# Design review: a nanobody against a bacterial plasmid stabilization system protein

The nanobody covers a mostly helical surface of its target, a bacterial plasmid stabilization system protein. Two helical stretches present a patch of isoleucine, leucine and phenylalanine side chains, with lysines close by. The site continues through a short loop onto strands that contribute a glutamate and a valine.

Target sequence: MKTEYISSFIKDLGALKGSHYYEKIKTMVFEDIPKLPDIDKVKNLRKLKNNKPYYRIRIGEYRIGVRLNNNTLVFMRVLHRKDIVKQIRFSKNLHTPGPSF

Starting nanobody: QVQLVESGGALVQPGGSLRLSCAASGFNLNDVATRWYRQAPGKEREWVAYILVMVGYKSYEDSVKGRFTISRDDARNTVYLQMNSLKPEDTAVYYCAKASWRGSRLRVDSWGQGTQVTVSS

Structure prediction before any mutation:
Amino acid sequence: MKTEYISSFIKDLGALKGSHYYEKIKTMVFEDIPKLPDIDKVKNLRKLKNNKPYYRIRIGEYRIGVRLNNNTLVFMRVLHRKDIVKQIRFSKNLHTPGPSF
Amino acid sequence: QVQLVESGGALVQPGGSLRLSCAASGFNLNDVATRWYRQAPGKEREWVAYILVMVGYKSYEDSVKGRFTISRDDARNTVYLQMNSLKPEDTAVYYCAKASWRGSRLRVDSWGQGTQVTVSS
């Protein structure tokens, strides 16, 4: 499966250095998921109901926001579940077009 | 301003090794992807390898996998390309490039001057 990573995702992931989950998330998004044949094989995936084809992947206390574009999975954000509420409000105030998750 | 300066190109025999350096100034390597390209005489410039320095992710063109290794110096704003088991077909000018995000895709926006690698039988 083809994968892409926006700068906000790379910055989010970089900020997790030193976390117990950093290497697991890094291996999952760069190695494990790209080897899967399609999105239906991604574990702990949930479709977000609000509009466009956005999904959430759960891994421990973290949530990964992704968008599916023409068989390409685009990694948008990775946040601790506590920070998802803050980022939703923060994104609205900054007029960021990214997904809420 | 943004600068990329390659060094380490040389003449080597087949089976030899070289390490190329890409010294970056005017930007933080953590904010971009750094790519190596090469251009053989009369051919188009082709991608070789890249690194996302912030997260240490590396990717390689198939013909160099297992022979070339991209890395960075933790103490410097410098990226390396270690080239082992060199073949005559690796003869090219090697370019370092800065790639920045445009949407979800990386696009080259700055090039170094290039360094010549010659693998002579």
């Amino acid at each position: 499966m083809k994968t892409e990573y926006i700068s906000s995702f790379i910055k989010d992931l970089g900020a997790l250095k030193g976390s117990h989950y950093y290497e697991k998330i890094k291996t999952m998004v760069f190695e494990d998921i790209p080897k899967l044949p399609d999105i239906d094989k991604v574990k702990n995936l949930r479709k977000l109901k609000n509009n466009k084809p956005y999904y959430r992947i759960r891994i421990g206390e973290y949530r990964i926001g992704v968008r599916l574009n023409n068989n390409t999975l685009v990694f948008m954000r990775v946040l601790h579940r506590k920070d998802i509420v803050k980022q939703i409000r923060f994104s609205k105030n900054l007029h960021t077009p990214g997904p809420s998750f | 301003q943004v600068q990329l300066v390659e060094s380490g190109g040389a003449l080597v025999q087949p089976g030899g090794s070289l390490r190329l350096s890409c010294a970056a100034s005017g930007f933080n390597l953590n904010d971009v992807a750094t790519r190596w390209y090469r251009q053989a005489p009369g051919k188009e410039r082709e991608w070789v390898a890249y690194i996302l320095v912030m997260v240490g992710y590396k990717s390689y063109e198939d013909s160099v996998k297992g022979r070339f290794t991209i890395s960075r110096d933790d103490a410097r704003n410098t990226v390396y390309l270690q080239m082992n088991s060199l073949k005559p077909e690796d003869t090219a000018v090697y370019y370092c490039a800065k790639a920045s995000w445009r949407g979800s895709r990386l696009r080259v926006d700055s090039w170094g001057q290039g360094t010549q690698v010659t693998v002579s039988s």

All structures here, and all verdicts on whether a replacement strengthens, weakens or preserves binding, are computed rather than measured. Residues are numbered sequentially along each chain, not by an antibody scheme.

In the starting model, the binder's CDR2 lies against the helical patch around target Ile10, Leu13 and Phe30, and reaches target Lys17 and Lys26. CDR3 covers target Glu4 through Ser7, along with Ile10 and Val74. This design is the first running best, and each round is built on and compared with the running best of the moment.

## 1. Tyr57Phe

Taken on its own, Tyr57Phe appears to disfavor binding in the prediction. Binder Tyr57, in CDR2, rests against target Phe30. Phenylalanine keeps the ring and drops only the hydroxyl, yet the variant cannot be placed reliably on the target. The ring contact does not explain why the hydroxyl should matter. Tyr57 stays.

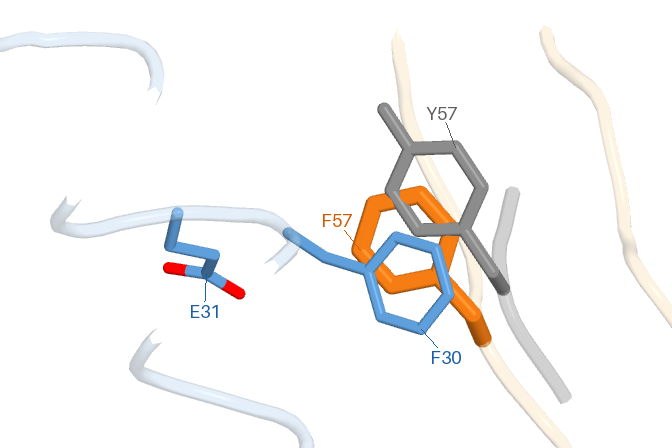
Tyr57Phe beside target Phe30 and Glu31, with the old side chain in gray, the new one in orange and target residues in blue. Each close-up shows one of several predicted models, with close polar atoms joined by dashes; the text follows the consensus of the predictions, so the two can differ.

## 2. Met54Pro

The computed binding call for Met54Pro is a large loss. Met54 in the binder's CDR2 lies across target Ile10 and Lys11, while its backbone hydrogen-bonds to target Lys17. The proline variant has no dependable bound arrangement. Proline lacks methionine's reach and restricts the backbone, so it may cost both the packing and the loop shape. The replacement is dropped.

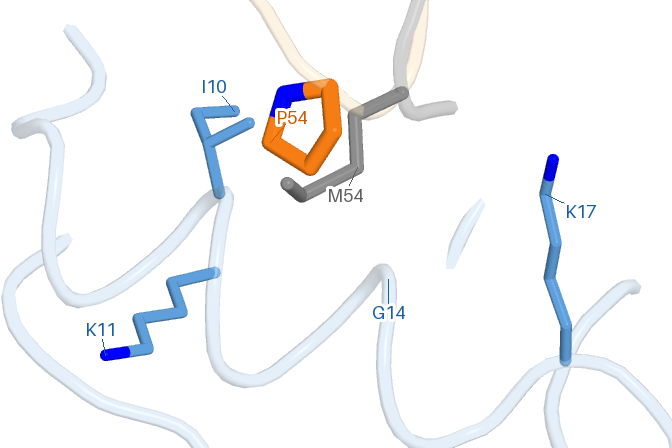
Met54Pro with target Ile10, Lys11, Gly14 and Lys17.

## 3. Val55Tyr + Tyr57Ile

Val55Tyr + Tyr57Ile is predicted to disfavor complex formation. Binder Val55 fits against target Leu13 and Phe30 and makes a backbone hydrogen bond to target Lys26, while binder Tyr57 meets the same Phe30. The pair effectively swaps the branched and aromatic side chains in CDR2, and the resulting pose is uncertain. The patch may need each shape in its original place, but neither replacement can be blamed separately. Neither is kept.

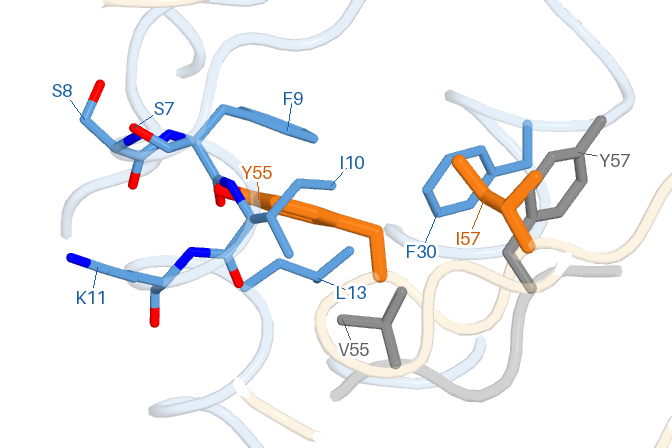
Val55Tyr + Tyr57Ile laid onto the earlier design's pose, with target residues including Ile10, Leu13 and Phe30.

## 4. Trp101His + Gly103Ile

Taken together, Trp101His + Gly103Ile appears to weaken modelled binding. In CDR3, binder Trp101 covers target Ile6, Ser7 and Ile10 and hydrogen-bonds to the backbone of target Tyr5. Binder Gly103 only grazes Ile6. Histidine offers a smaller, more polar ring, and isoleucine adds bulk where the loop had none. Either could be responsible, and the variant yields no trustworthy contacts to separate them. The starting design remains the running best.

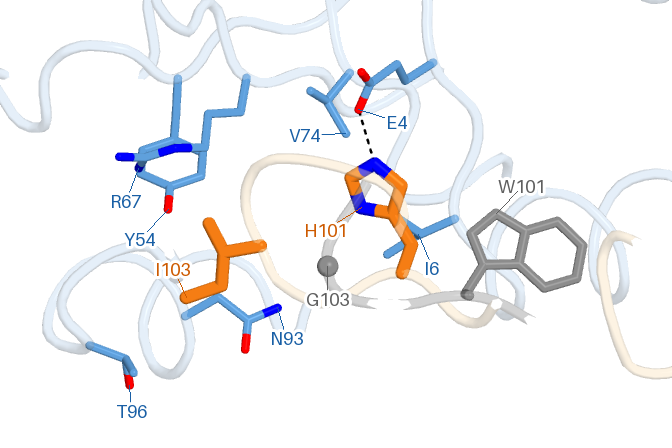
Trp101His + Gly103Ile with target residues including Glu4, Ile6 and Val74.

## 5. Gly56Lys

The predicted binding call for Gly56Lys against the target is a loss. Binder Gly56, in CDR2, makes only glancing contact with target Lys26. A lysine here would bring one positive charge close to another. Repulsion is a reasonable inference, although the variant's placement is too uncertain to show it. The lysine is not carried forward.

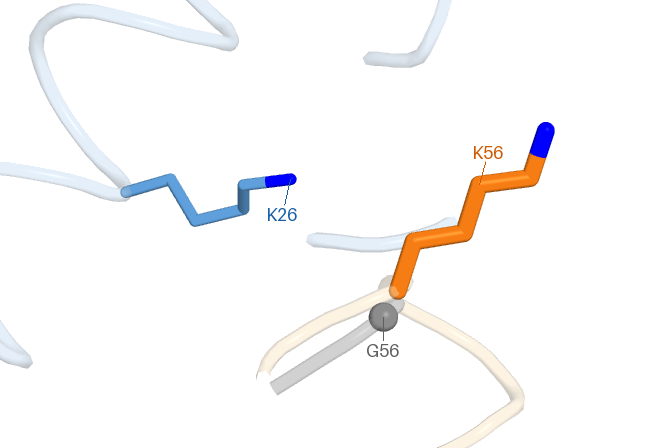
Gly56Lys with target Lys26.

## 6. Met54Lys + Lys58Pro

Met54Lys + Lys58Pro is expected to strongly disfavor complex formation. Binder Met54 contacts target Ile10, Lys11 and Lys17, whereas binder Lys58 has no consistent partner on the target. No convincing complex emerges for the variant. Lysine at 54 would put positive charge beside a hydrophobic residue and the target's own lysines, and proline at 58 could distort CDR2 without touching the target. Their shares of the loss are unknown, and both are discarded.

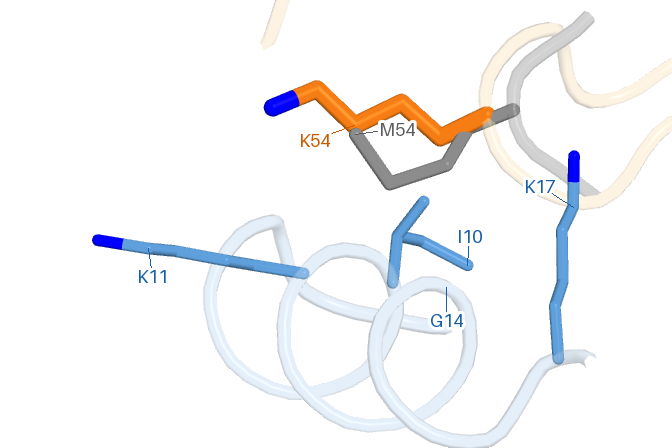
Met54Lys with target Ile10, Lys11, Gly14 and Lys17.

## 7. Leu52Lys

On its own, Leu52Lys appears to reduce predicted binding sharply. Leu52 in the binder's CDR2 sits against target Phe30, and with lysine there the nanobody finds no well-defined position. The probable cost is replacing a nonpolar contact with a charged group that would have to shed water to approach the hydrophobic patch. The running best is unchanged.

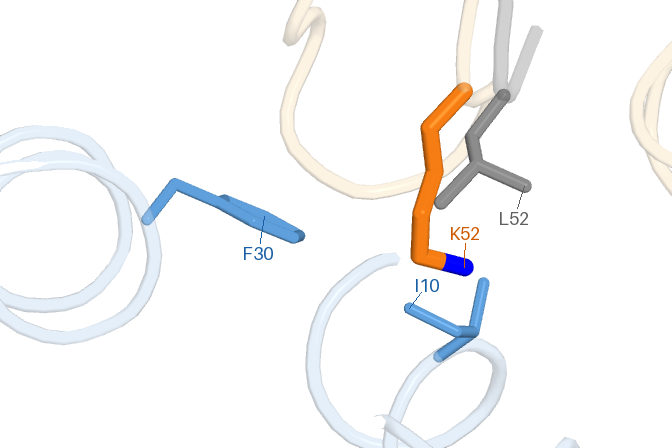
Leu52Lys laid onto the earlier design's pose, with target Ile10 and Phe30.

## 8. Trp101Tyr

The computed call for Trp101Tyr is a large loss of binding. Binder Trp101 spans target Ile6, Ser7 and Ile10 and bonds to the Tyr5 backbone, while the tyrosine variant cannot be positioned with confidence. Because this replacement comes alone, it suggests that aromatic character is not enough and that the broader indole suits this surface better. Trp101 stays.

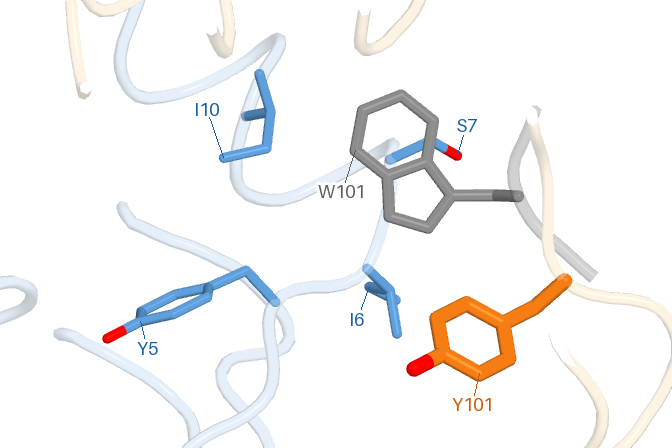
Trp101Tyr laid onto the earlier design's pose, with target Tyr5, Ile6, Ser7 and Ile10.

## 9. Ser104Val

By the prediction, Ser104Val likely disfavors complex formation. Binder Ser104, in CDR3, hydrogen-bonds to target Glu4 and nestles against both Glu4 and Val74. The variant's contacts are unresolved. Valine could in principle pair with Val74, but it has no hydroxyl to offer the glutamate, and that polar contact may be worth more. Serine is retained.

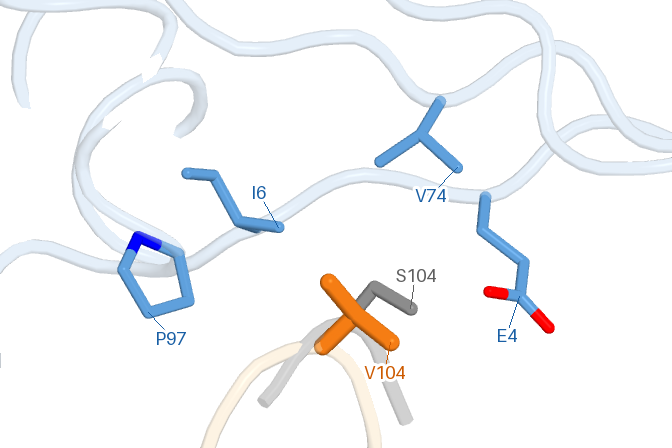
Ser104Val with target Glu4, Ile6, Val74 and Pro97.

## 10. Tyr57Phe + Ser104Arg

As a pair, Tyr57Phe + Ser104Arg appears to weaken computed binding greatly. It alters both the binder's Tyr57 contact with target Phe30 and its Ser104 contacts with target Glu4 and Val74, leaving no reliable pose. Tyr57Phe alone gives a smaller loss in round 1, so arginine seems to add harm in this combination. Although its charge complements Glu4, it may be too long for the space serine occupies. Neither replacement is kept.

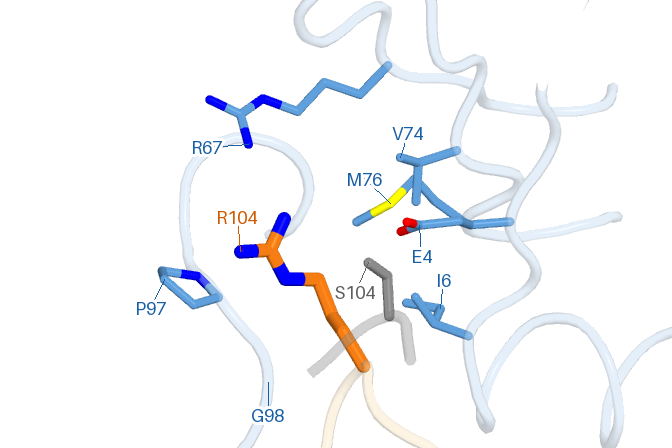
Ser104Arg with target residues including Glu4, Ile6, Arg67 and Val74.

## 11. Leu52Ile

The predicted binding call for Leu52Ile is a gain. Binder Leu52 leans on target Phe30, whereas Ile52 meets target Ile10. The side chain keeps its size and hydrophobicity but branches closer to the backbone, which may fit the helical patch better. Read alongside the lysine result, this suggests a nonpolar position that is also sensitive to shape. The Ile52 design becomes the running best.

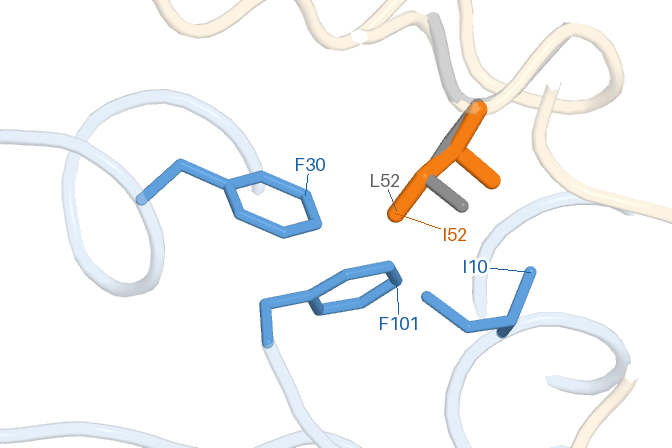
Leu52Ile with target Ile10, Phe30 and Phe101.

## 12. Gly56Asp + Arg107Ile

Gly56Asp + Arg107Ile likely favors complex formation, as modelled. Where binder Gly56 only brushes target Lys26, Asp56 makes a backbone hydrogen bond to it. Binder position 107, in CDR3, has no lasting target contact as either arginine or isoleucine. Elsewhere, binder Met54 loses a contact it has with target Gly14 in the running best.

A negative charge plausibly suits the neighborhood of Lys26, consistent with the loss for lysine in round 5, although no salt bridge is seen. Ile107 could also act indirectly, so the credit belongs to the pair. Both join Ile52 in the running best.

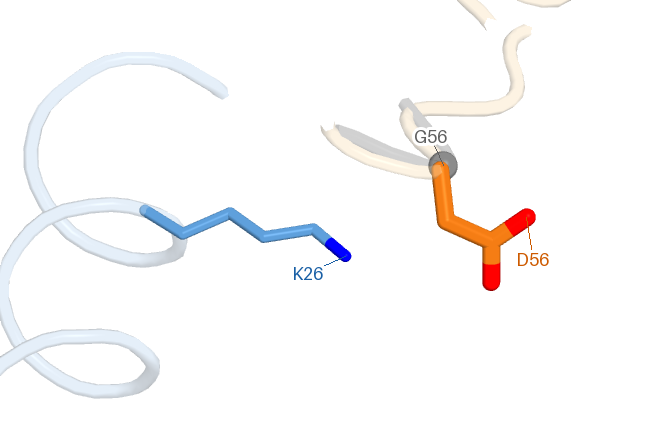
Gly56Asp with target Lys26.

## 13. Asp56Ser + Gly103Ser

Taken together, Asp56Ser + Gly103Ser appears to disfavor binding heavily in the prediction. Binder Asp56 bonds through its backbone to target Lys26, and binder Gly103 lightly touches target Ile6. The variant has no settled placement. Removing the charge at 56 may weaken attraction to the lysine, and a side chain at 103 may hinder a CDR3 conformation that glycine allows. The round does not separate these effects, and both replacements are dropped.

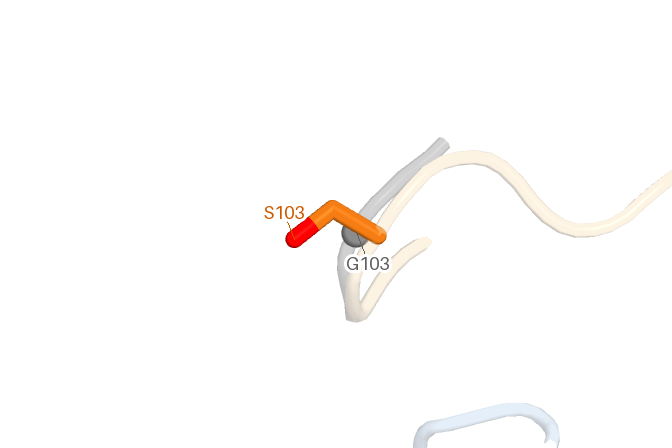
Gly103Ser, with no target residue close enough to be drawn.

## 14. Met54Ile

The modelled binding call for Met54Ile is a loss. Binder Ile54 preserves the backbone hydrogen bond to target Lys17 but gives up methionine's packing against target Ile10 and Lys11. Binder Ser104 also loses touch with target Val74. Hydrophobicity alone therefore seems insufficient at 54, where methionine's longer, unbranched chain probably reaches surface that isoleucine cannot. Met54 stays.

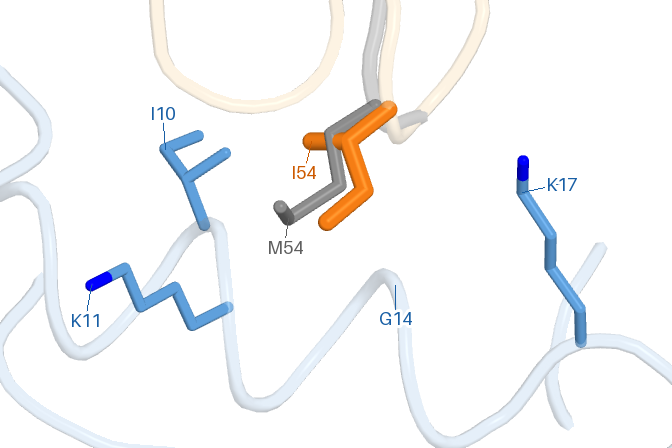
Met54Ile with target Ile10, Lys11, Gly14 and Lys17.

## 15. Thr34Ile

Thr34Ile is predicted to favor complex formation. Neither side chain at this binder CDR1 position makes a persistent target contact, and the differences appear elsewhere. Binder Ile52 gains target Phe30 and binder Met54 regains target Gly14, while binder Ser104 loses target Val74. One possible reading is that isoleucine changes packing within the nanobody and seats CDR2 better on the helices, though the contacts do not establish this. Ile34 is carried into the running best.

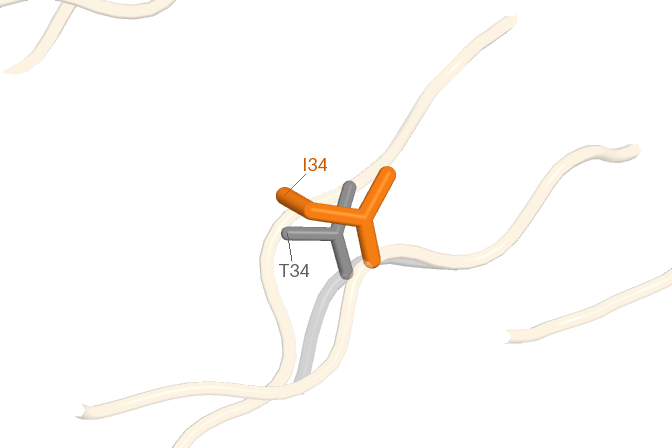
Thr34Ile, with no target residue near enough to be drawn.

## 16. Trp101Tyr

Taken on its own in this newer background, Trp101Tyr appears to lower predicted binding. Binder Tyr101 touches the same target residues as Trp101, namely Ile6, Ser7 and Ile10, and binder Ser104 even recovers target Val74. The contacts alone thus do not explain the loss, which is milder than in round 8. Trp101 no longer bonds to target Tyr5 in the running best, so its advantage may lie in its larger ring surface. Tryptophan is retained.

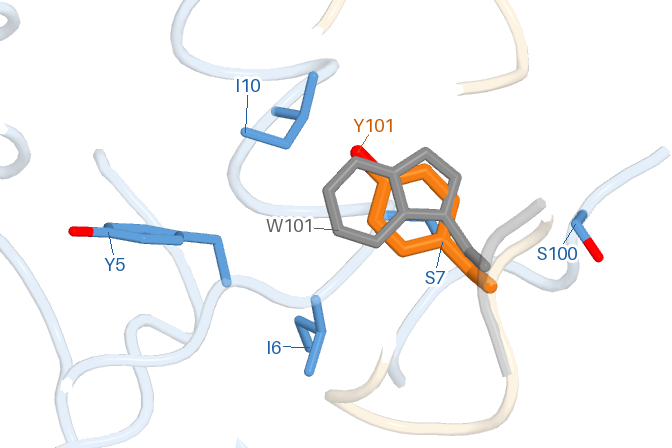
Trp101Tyr with target Tyr5, Ile6, Ser7, Ile10 and Ser100.

## The best design and what the target wants

The best design in this ranked series comes from round 15 and carries Thr34Ile + Leu52Ile + Gly56Asp + Arg107Ile. Its predicted binding is far better than that of the starting design, and its interface is modelled with moderate confidence.

Final nanobody: QVQLVESGGALVQPGGSLRLSCAASGFNLNDVAIRWYRQAPGKEREWVAYIIVMVDYKSYEDSVKGRFTISRDDARNTVYLQMNSLKPEDTAVYYCAKASWRGSRLIVDSWGQGTQVTVSS

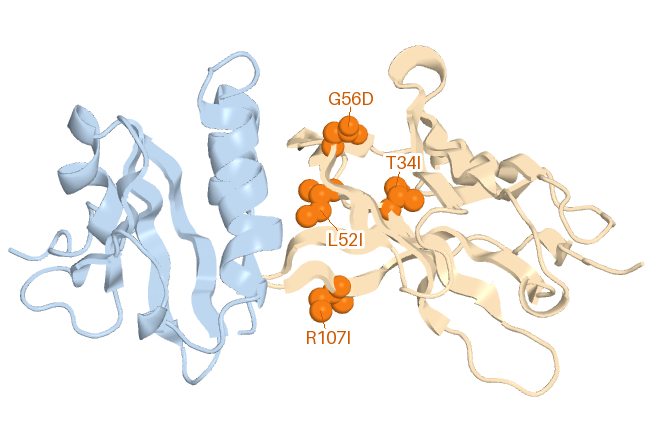
The whole final complex, with the target in pale blue, the binder in pale orange and the side chains that differ from the start as orange spheres.

The predictions favor a closely fitted, largely hydrophobic CDR2 on the target's helices. Binder position 52 does best with isoleucine, bridging target Ile10 and Phe30. Position 54 prefers long, flexible methionine across target Ile10, Lys11 and Gly14. Binder Val55 meets target Leu13 and Phe30, and binder Tyr57 is preferred to phenylalanine against Phe30. The loop's backbone adds hydrogen bonds to target Lys17, Tyr22 and Lys26. Aspartate at binder position 56 is favored beside Lys26, with the caveat that its gain is shared with Ile107.

In CDR3, the predictions favor a broad tryptophan at 101 over target Ile6, Ser7 and Ile10, and a small hydrogen-bonding serine at 104 against target Glu4. Glycine is the cautious choice at binder position 103, although it is never replaced alone. Away from the contact surface, isoleucine is preferred to threonine at binder position 34.

The predictions argue against lysine at binder positions 52 and 56, proline or isoleucine at 54, a smaller ring at 101, and bulkier side chains at 104. Added positive charge facing the target's lysines deserves particular caution. The final model still places binder framework Arg72 near target Lys17, a pairing of like charges whose effect is untested.